Client: The target is the archaeal transcription factor Pcc1: MNSTVEIDAENPGELQKILEPSLSSDNTVQYELNAGKEKIKIKVDTEGLGPLRGCTDTVFRLATLAKKLC

The starting nanobody, numbered sequentially along its chain, is: QVQLVESGGGLVQAGGSLRLSCAASGSLFSKHILGWYRQAPGKQRELVAAISPTGKTYYADSVKGRFTLSRDNAKNTVYLQMNSLKPEDTAVYYCNVMTIREYWGQGTQVTVSS

The predicted pose of the binder on its target:
């Protein structure tokens, strides 16, 4: 099961550098970060909807803070 | 795993200064976003200041020019220097390391008397 979060960014590469260390995949969640031209895409893949909701909420929280630091 | 130890809170008169410290233990301290939040009674917790792994900083408008955030990666410690304190800065201040898991300290009380 997966969700995809797309975030507009003036500097997607810098946003990815800030986010990537904090979004570590493990045996319960997989993260994929892809910097595009003027956005970053973050895919969250988990087993089940409960974990998907929790991990996706973490992505929003981290991205909100990371954008303030760009 | 990251453990956080906060210190430096206390009572101070308006116009005074305090320096808050947060020592983090555990894994890669220098690769994470570090921040300070505060919560006054009856209010929501708000972001005060943050520093990125690349050294970029953020300050809330209410504290810009008065508060300075710094980090010492050798000591795994982040500091919040608070100058020109006002009664409205009275709150519990929380250190935070932003990872996939949210890590918070117990908070340190800052009270600014007029």

Consultant: Every structure and binding effect discussed here is a model's prediction, and none is an experimental measurement.

Client: The first trial is T99D, in CDR3. What happens?

Consultant: The edit is predicted to be helpful, so it enters the parent sequence. Thr99 only grazes the target's Ser22, Thr58, Arg61 and Leu62, whereas Asp99 settles against Ser22. The binder's Glu102 loses its packing on Arg61 but has a salt bridge to it. A short acid may suit this polar spot near an arginine.

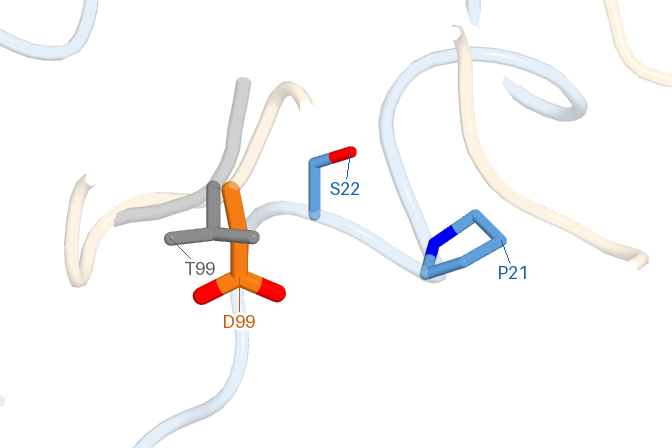
T99D near target Pro21 and Ser22, with the old side chain gray, the new one orange and target residues blue. The close-ups each come from a single predicted structure, whose polar contacts are dashed; the text counts only contacts that most of the models share.

Client: What about K31I, I51T and E102S together?

Consultant: This variant is expected to be a weaker binder and is dropped. In the parent sequence, Lys31 of CDR1 rests on the target's Pro21, Ile51 of CDR2 brushes Leu69, and Glu102 pairs with Arg61. Serine cannot keep that salt bridge, but the variant has no reliable pose, and the three effects cannot be separated.

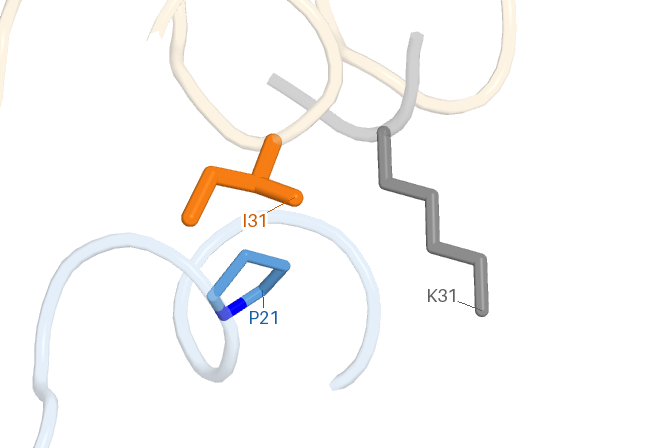
K31I beside target Pro21.

Client: How does I100L fare in CDR3?

Consultant: It is computed to be unfavorable, so Ile100 stays. Isoleucine packs against the target's Tyr31, Thr58 and Leu62 while its backbone hydrogen-bonds to that of Ser22. Leucine keeps only Thr58 and Leu62. Isoleucine branches at the beta carbon, which favors an extended backbone and may help align that bond.

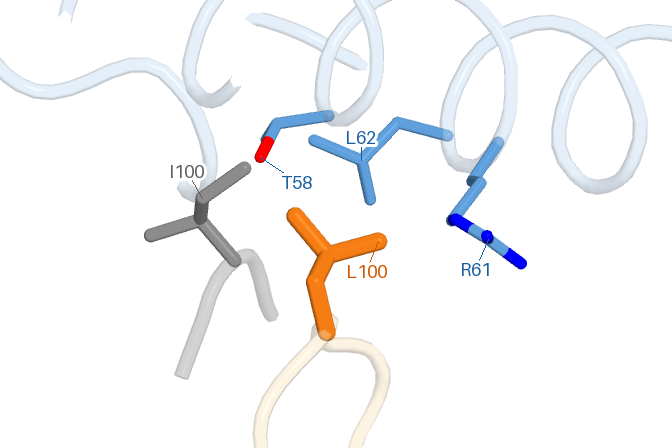
I100L with target Thr58, Arg61 and Leu62, the old binder laid onto the new pose.

Client: And K31T with Y58H and D99Y?

Consultant: The combination is predicted to be harmful and is set aside. Thr31 still meets the target's Pro21, and His58 in CDR2 still meets Lys68. Tyr99 keeps Ser22 and adds packing and a hydrogen bond with Ser24. These contacts don't explain the decline, though losing the charge of Asp99 could contribute.

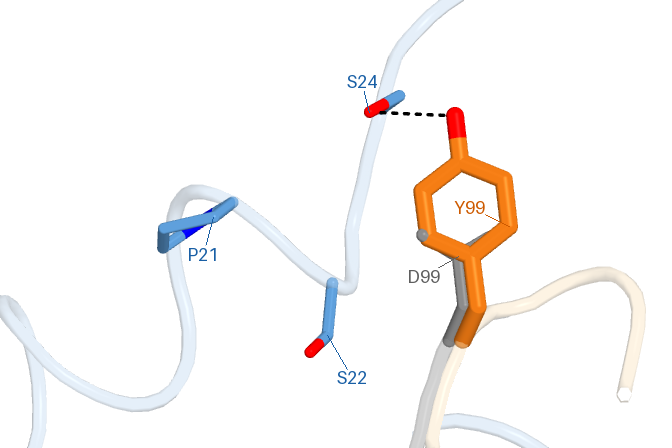
D99Y with target Pro21, Ser22 and Ser24.

Client: Suppose the only edit is K31W.

Consultant: The result is expected to be a weaker binder, and Lys31 remains. Tryptophan lies against the target's Pro21 just as lysine does, while the binder's framework residue Leu47 loses touch with Leu65. The large ring finds no new partner and may shift how the nanobody sits.

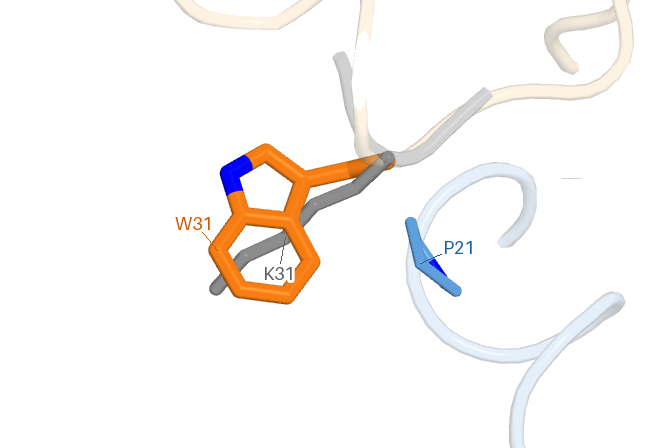
K31W against target Pro21.

Client: What comes of S52I, Y58F and R101K?

Consultant: Together they are computed to be strongly unfavorable, and none is kept. In the parent sequence, Ser52 of CDR2 sits against the target's Leu69, Tyr58 against Lys68, and Arg101 of CDR3 just reaches Ser24. No trustworthy pose emerges for the variant. Isoleucine may crowd Leu69, although this trial cannot single it out.

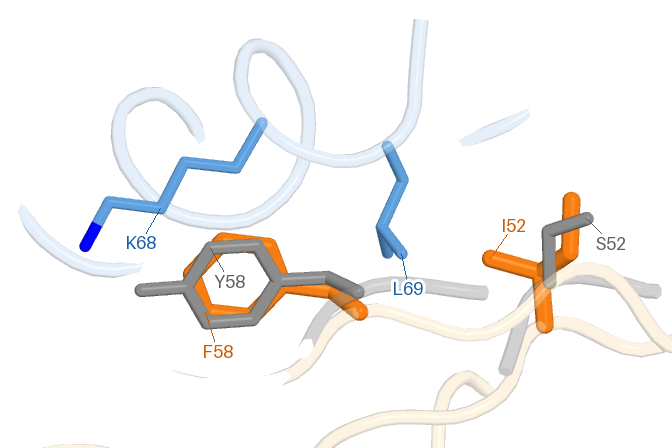
Y58F and S52I near target Lys68 and Leu69.

Client: What does Y58E do by itself?

Consultant: It gives what is expected to be a stronger binder, which becomes the parent sequence. Tyrosine packs against the target's Lys68, and glutamate reaches both Lys68 and Leu69. An acid plausibly suits the neighboring lysine, though no salt bridge appears. Elsewhere, the binder's Lys56 gains packing on Cys70 and Arg101 a hydrogen bond to Ser24, while Ile33 and Leu47 leave Leu65, and Ser52 leaves Leu69.

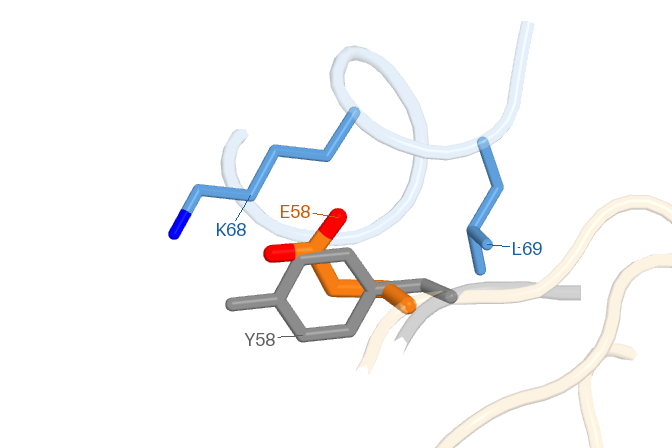
Y58E with target Lys68 and Leu69.

Client: How about I33W, in CDR1?

Consultant: That edit is predicted to be very harmful, so Ile33 stays. Isoleucine fits among the target's Ile18, Ala66 and Leu69, a hydrophobic patch between helices. With tryptophan, the complex cannot be placed with confidence. The likely reason is that the ring is too large for the space.

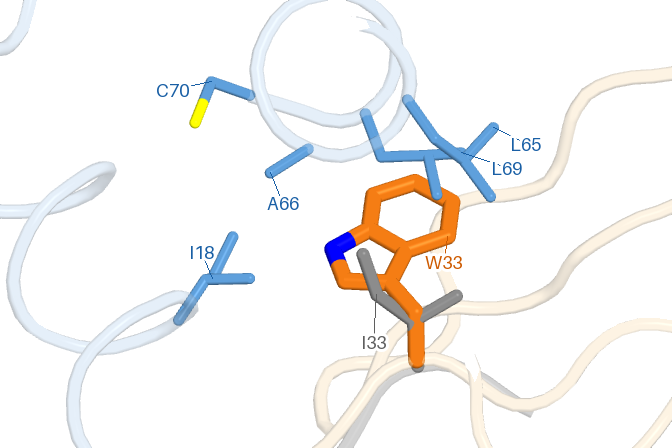
I33W among target Ile18, Leu65, Ala66, Leu69 and Cys70, the variant laid onto the earlier design's pose.

Client: The next trial combines K56R, M98N and I100V.

Consultant: The set is computed to be favorable, and all three join the parent sequence. In CDR2, Arg56 keeps lysine's hold on the target's Cys70, including a hydrogen bond to its backbone, but gives up Leu69. In CDR3, Asn98 retains the backbone bond to Ser22 and trades methionine's packing on Leu65 and Ala66 for a hydrogen bond to the Leu62 backbone. Val100, beta-branched like isoleucine, keeps its own Ser22 bond and packs more widely, adding Ser22, Ser24 and Leu62 to Leu23, Tyr31 and Thr58. The binder's Ile33 and Ser52 also regain Leu65 and Leu69, respectively. No one edit can take the credit.

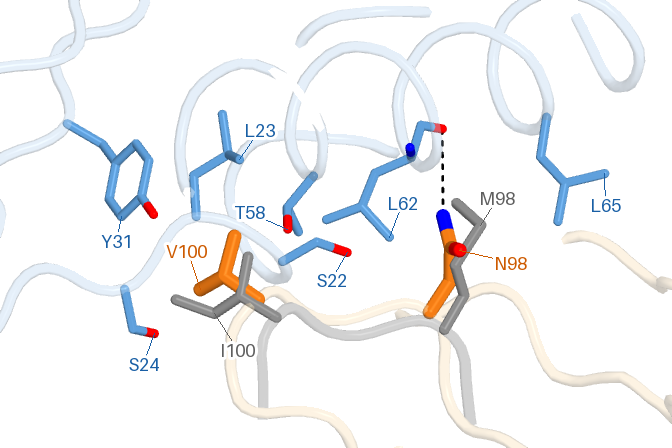
I100V and M98N with target Ser22, Leu23, Ser24, Tyr31, Thr58, Leu62 and Leu65.

Client: What if the charge at 99 is reversed, with D99R?

Consultant: The variant is expected to be a much weaker binder, so Asp99 is retained. Arginine still touches the target's Ser22, but the binder's His32 moves its hydrogen bond from the Pro21 backbone to Ser22. Val100 loses Leu62, and Asn98 picks up Leu65. These modest shifts hardly explain so large a drop; a long, positive side chain may sit poorly near the target's Arg61.

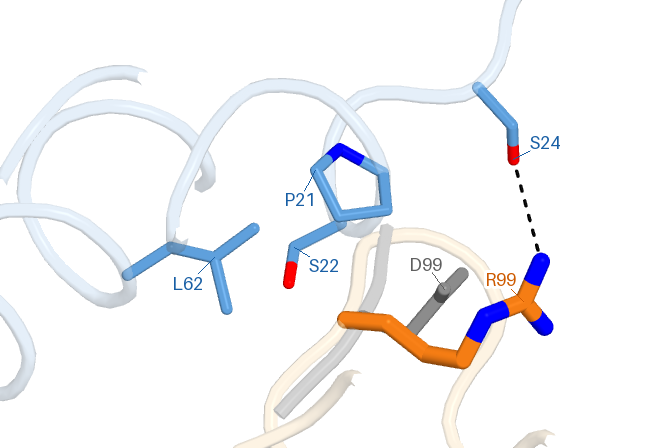
D99R with target Pro21, Ser22, Ser24 and Leu62.

Client: How do T54Y, R101K and E102G turn out?

Consultant: They are predicted to be harmful as a group, leaving the parent sequence unchanged. In CDR2, Tyr54 reaches the target's Ile18, where threonine has no steady contact. Lys101 swaps arginine's hydrogen bond to Ser24 for a salt bridge with Asp26. However, Gly102 gives up the salt bridge to Arg61, Glu58 loses Leu69, and Asn98 slips from Leu62 toward Leu65. Leaving Arg61 unpaired may be part of the cost.

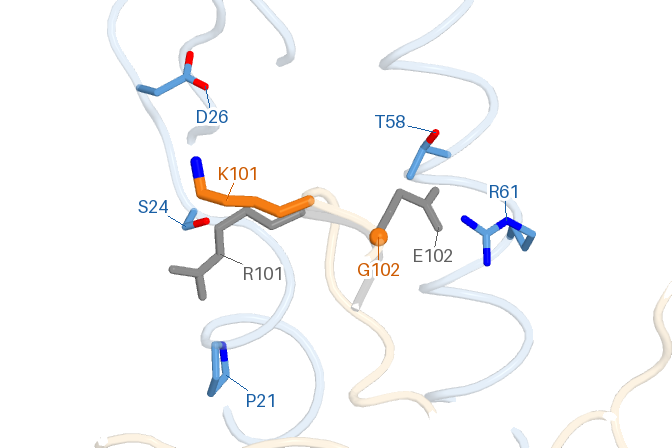
R101K and E102G with target Pro21, Ser24, Asp26, Thr58 and Arg61.

Client: And I33L, A50F and V100L?

Consultant: This trio is computed to be highly unfavorable and is discarded. It yields no dependable pose. In the parent sequence, Ile33 fills the patch around the target's Ile18 and Leu69, Ala50 of CDR2 lies against Leu65, and Val100 holds Ser22. Phenylalanine may not fit in place of alanine, and leucine at 100 already has a poor showing alone, but the blame cannot be apportioned.

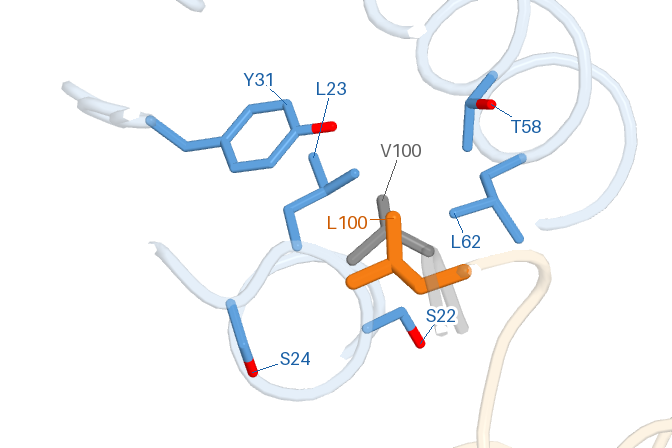
V100L with target Ser22, Leu23, Ser24, Tyr31, Thr58 and Leu62.

Client: What is the effect of S52G, E58G and V100Y?

Consultant: A far weaker binder is expected, so these are not carried forward. The glycines scarcely reach the target's Lys68 and Leu69, which Glu58 and Ser52 cover between them. Tyr100 loses valine's packing and its Ser22 bond, making a backbone hydrogen bond to Arg61 instead. New bonds form elsewhere, such as the binder's Thr54 to Glu14, but His32 and Ala50 lose packing. The pattern suggests a binder displaced from its seat.

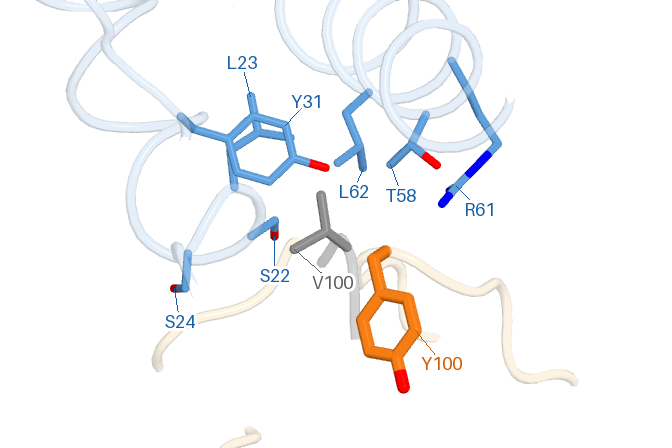
V100Y with target Ser22, Leu23, Ser24, Tyr31, Thr58, Arg61 and Leu62.

Client: Now take S52L, R56Y, V100L and E102D.

Consultant: These are predicted to be severely harmful, and the parent sequence stands. The variant's pose is too uncertain to read. The edits touch four existing contacts: Ser52 with the target's Leu69, Arg56 with Cys70, Val100 with Ser22, and Glu102 with Arg61. Even aspartate, which keeps the charge, might be too short for that salt bridge, but any of the four could matter.

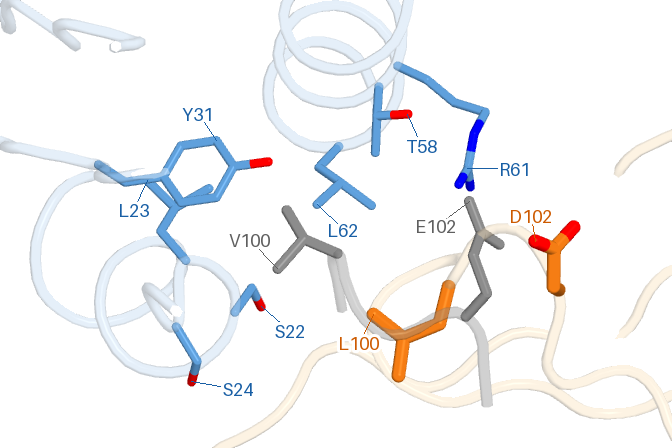
V100L and E102D near target Ser22, Tyr31, Thr58, Arg61 and Leu62, the variant laid onto the earlier design's pose.

Client: What about I33Y with V100L and R101L?

Consultant: The outcome is computed to be very unfavorable, so all are dropped. No credible pose is found. Tyrosine puts a ring where Ile33 nestles among the target's Ile18, Leu65, Ala66 and Leu69, and may crowd them as tryptophan seems to. Leu100 lacks valine's beta branch, and Leu101 cannot make arginine's side-chain hydrogen bond to Ser24. Their separate costs are unknown.

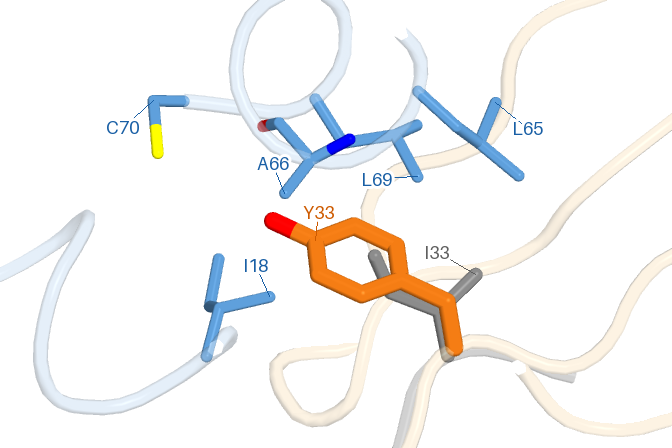
I33Y among target Ile18, Leu65, Ala66, Leu69 and Cys70, the variant laid onto the earlier design's pose.

Client: How does the binder respond to H32P, I51R, R56S and R101E?

Consultant: It is expected to be a much weaker binder, and the edits are left behind. In CDR1, Pro32 loses histidine's packing and hydrogen bond at the target's Pro21. Arg51, like isoleucine, only skims Leu69. Ser56 bonds to the backbone of Leu69 instead of Cys70, and Glu101 loses Ser24. The binder's Asn98 also forfeits its bonds to Ser22 and Leu62. New CDR2 contacts with Glu14, Ile18 and Pro21 apparently cannot compensate.

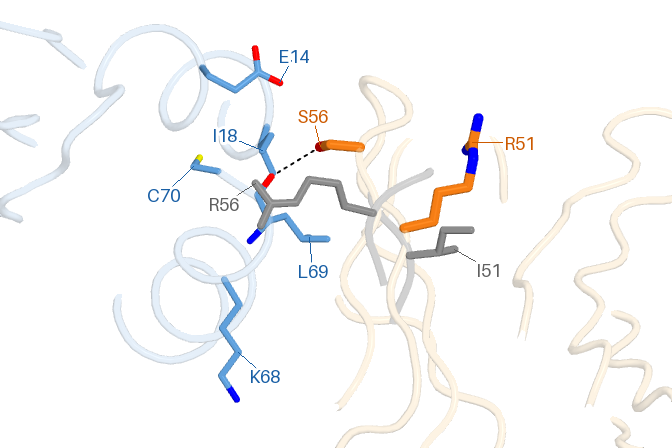
R56S and I51R with target Glu14, Ile18, Lys68, Leu69 and Cys70.

Client: What happens with T54Y, N98E, R101K and E102G?

Consultant: This combination is predicted to be helpful, and all four edits enter the parent sequence. Glu98 keeps the backbone bond to the target's Ser22, packs on Leu62 and Leu65, and forms a salt bridge with Arg61 in place of asparagine's bond to Leu62. Tyr54 lies against Lys17 and Ile18, Lys101 rests on Ser24, and Gly102 has no steady contact. The binder's framework Tyr37 and Asp99 gain hydrogen bonds to Arg61 and Ser24, respectively, while Ile33, Glu58 and Val100 each shed some packing.

The other three edits are computed to be unfavorable without N98E, so it makes the difference in this background. Glu98 probably takes over from Glu102 as the partner of Arg61.

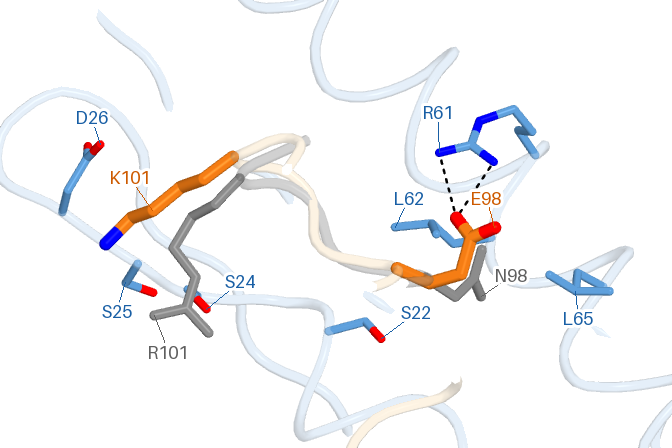
N98E and R101K with target Ser22, Ser24, Ser25, Asp26, Arg61, Leu62 and Leu65.

Client: And S52R alone?

Consultant: It is computed to be strongly unfavorable, so Ser52 stays. Serine tucks against the target's Leu69, whereas arginine leaves no convincing pose. Together with the isoleucine and leucine variants, both of which include other edits, this suggests there is little room at 52.

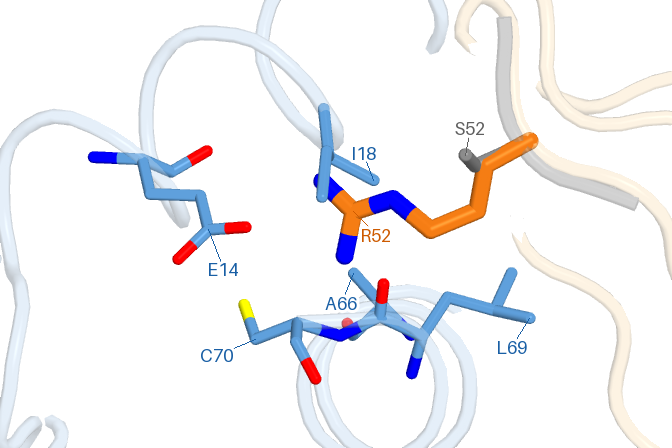
S52R near target Glu14, Ile18, Ala66, Leu69 and Cys70, the variant laid onto the earlier design's pose.

Client: What does K31R do?

Consultant: It is predicted to be harmless but brings no gain, so the parent sequence keeps Lys31. Arginine rests on the target's Pro21 as lysine does, though the binder's Lys101 loses contact with Ser24. Either long, flexible, positive side chain seems acceptable here.

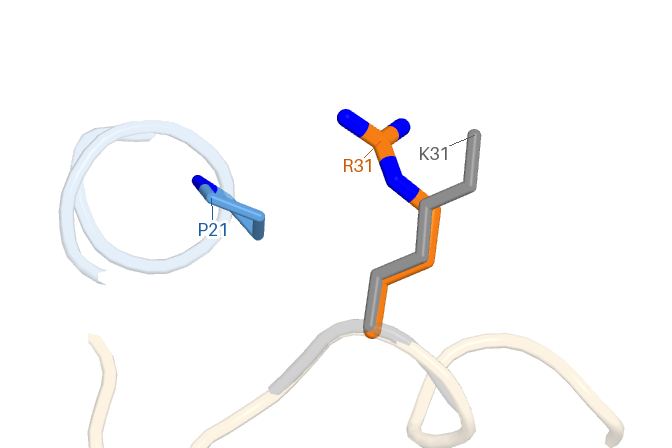
K31R against target Pro21.

Client: Which design is best overall?

Consultant: The current parent sequence, which carries T54Y, K56R, Y58E, M98E, T99D, I100V, R101K and E102G relative to the start. It has a confidently modelled interface and is expected to be a far stronger binder than the starting nanobody: QVQLVESGGGLVQAGGSLRLSCAASGSLFSKHILGWYRQAPGKQRELVAAISPYGRTEYADSVKGRFTLSRDNAKNTVYLQMNSLKPEDTAVYYCNVEDVKGYWGQGTQVTVSS

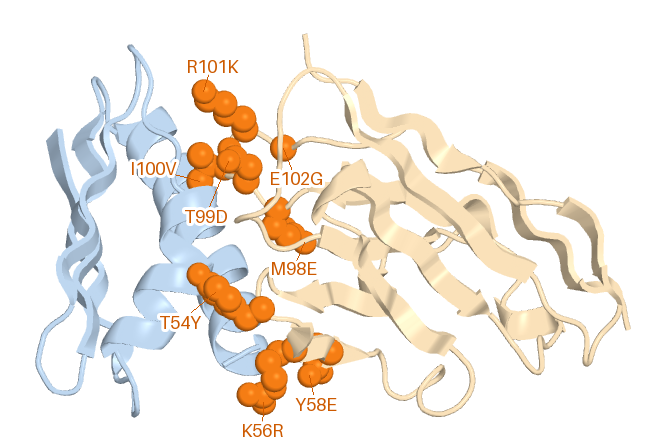
The whole final complex, with the target pale blue, the binder pale orange and side chains that differ from the start as orange spheres.

Client: So what does this target want from a binder?

Consultant: The predictions favor a CDR3 whose backbone bonds to the target's Ser22 from positions 98 and 100. They prefer beta-branched valine or isoleucine at 100, against Tyr31 and Thr58, aspartate at 99 beside Ser22, and an acidic partner for Arg61, supplied in the best design by Glu98.

Across the helices, they favor Ile33 on the target's hydrophobic Ile18, Ala66 and Leu69, with small Ala50 and Ser52 alongside and Glu58 next to Lys68. At the edges, the binder's Lys31 and His32 meet Pro21, Tyr54 covers Lys17 and Ile18, and Arg56 holds Cys70, though the benefit of Tyr54 or Arg56 is never isolated.

The predictions argue against large rings at binder positions 31 and 33, bulk at 52, arginine at 99, leucine at 100 and, less certainly, leaving the target's Arg61 without an acidic partner.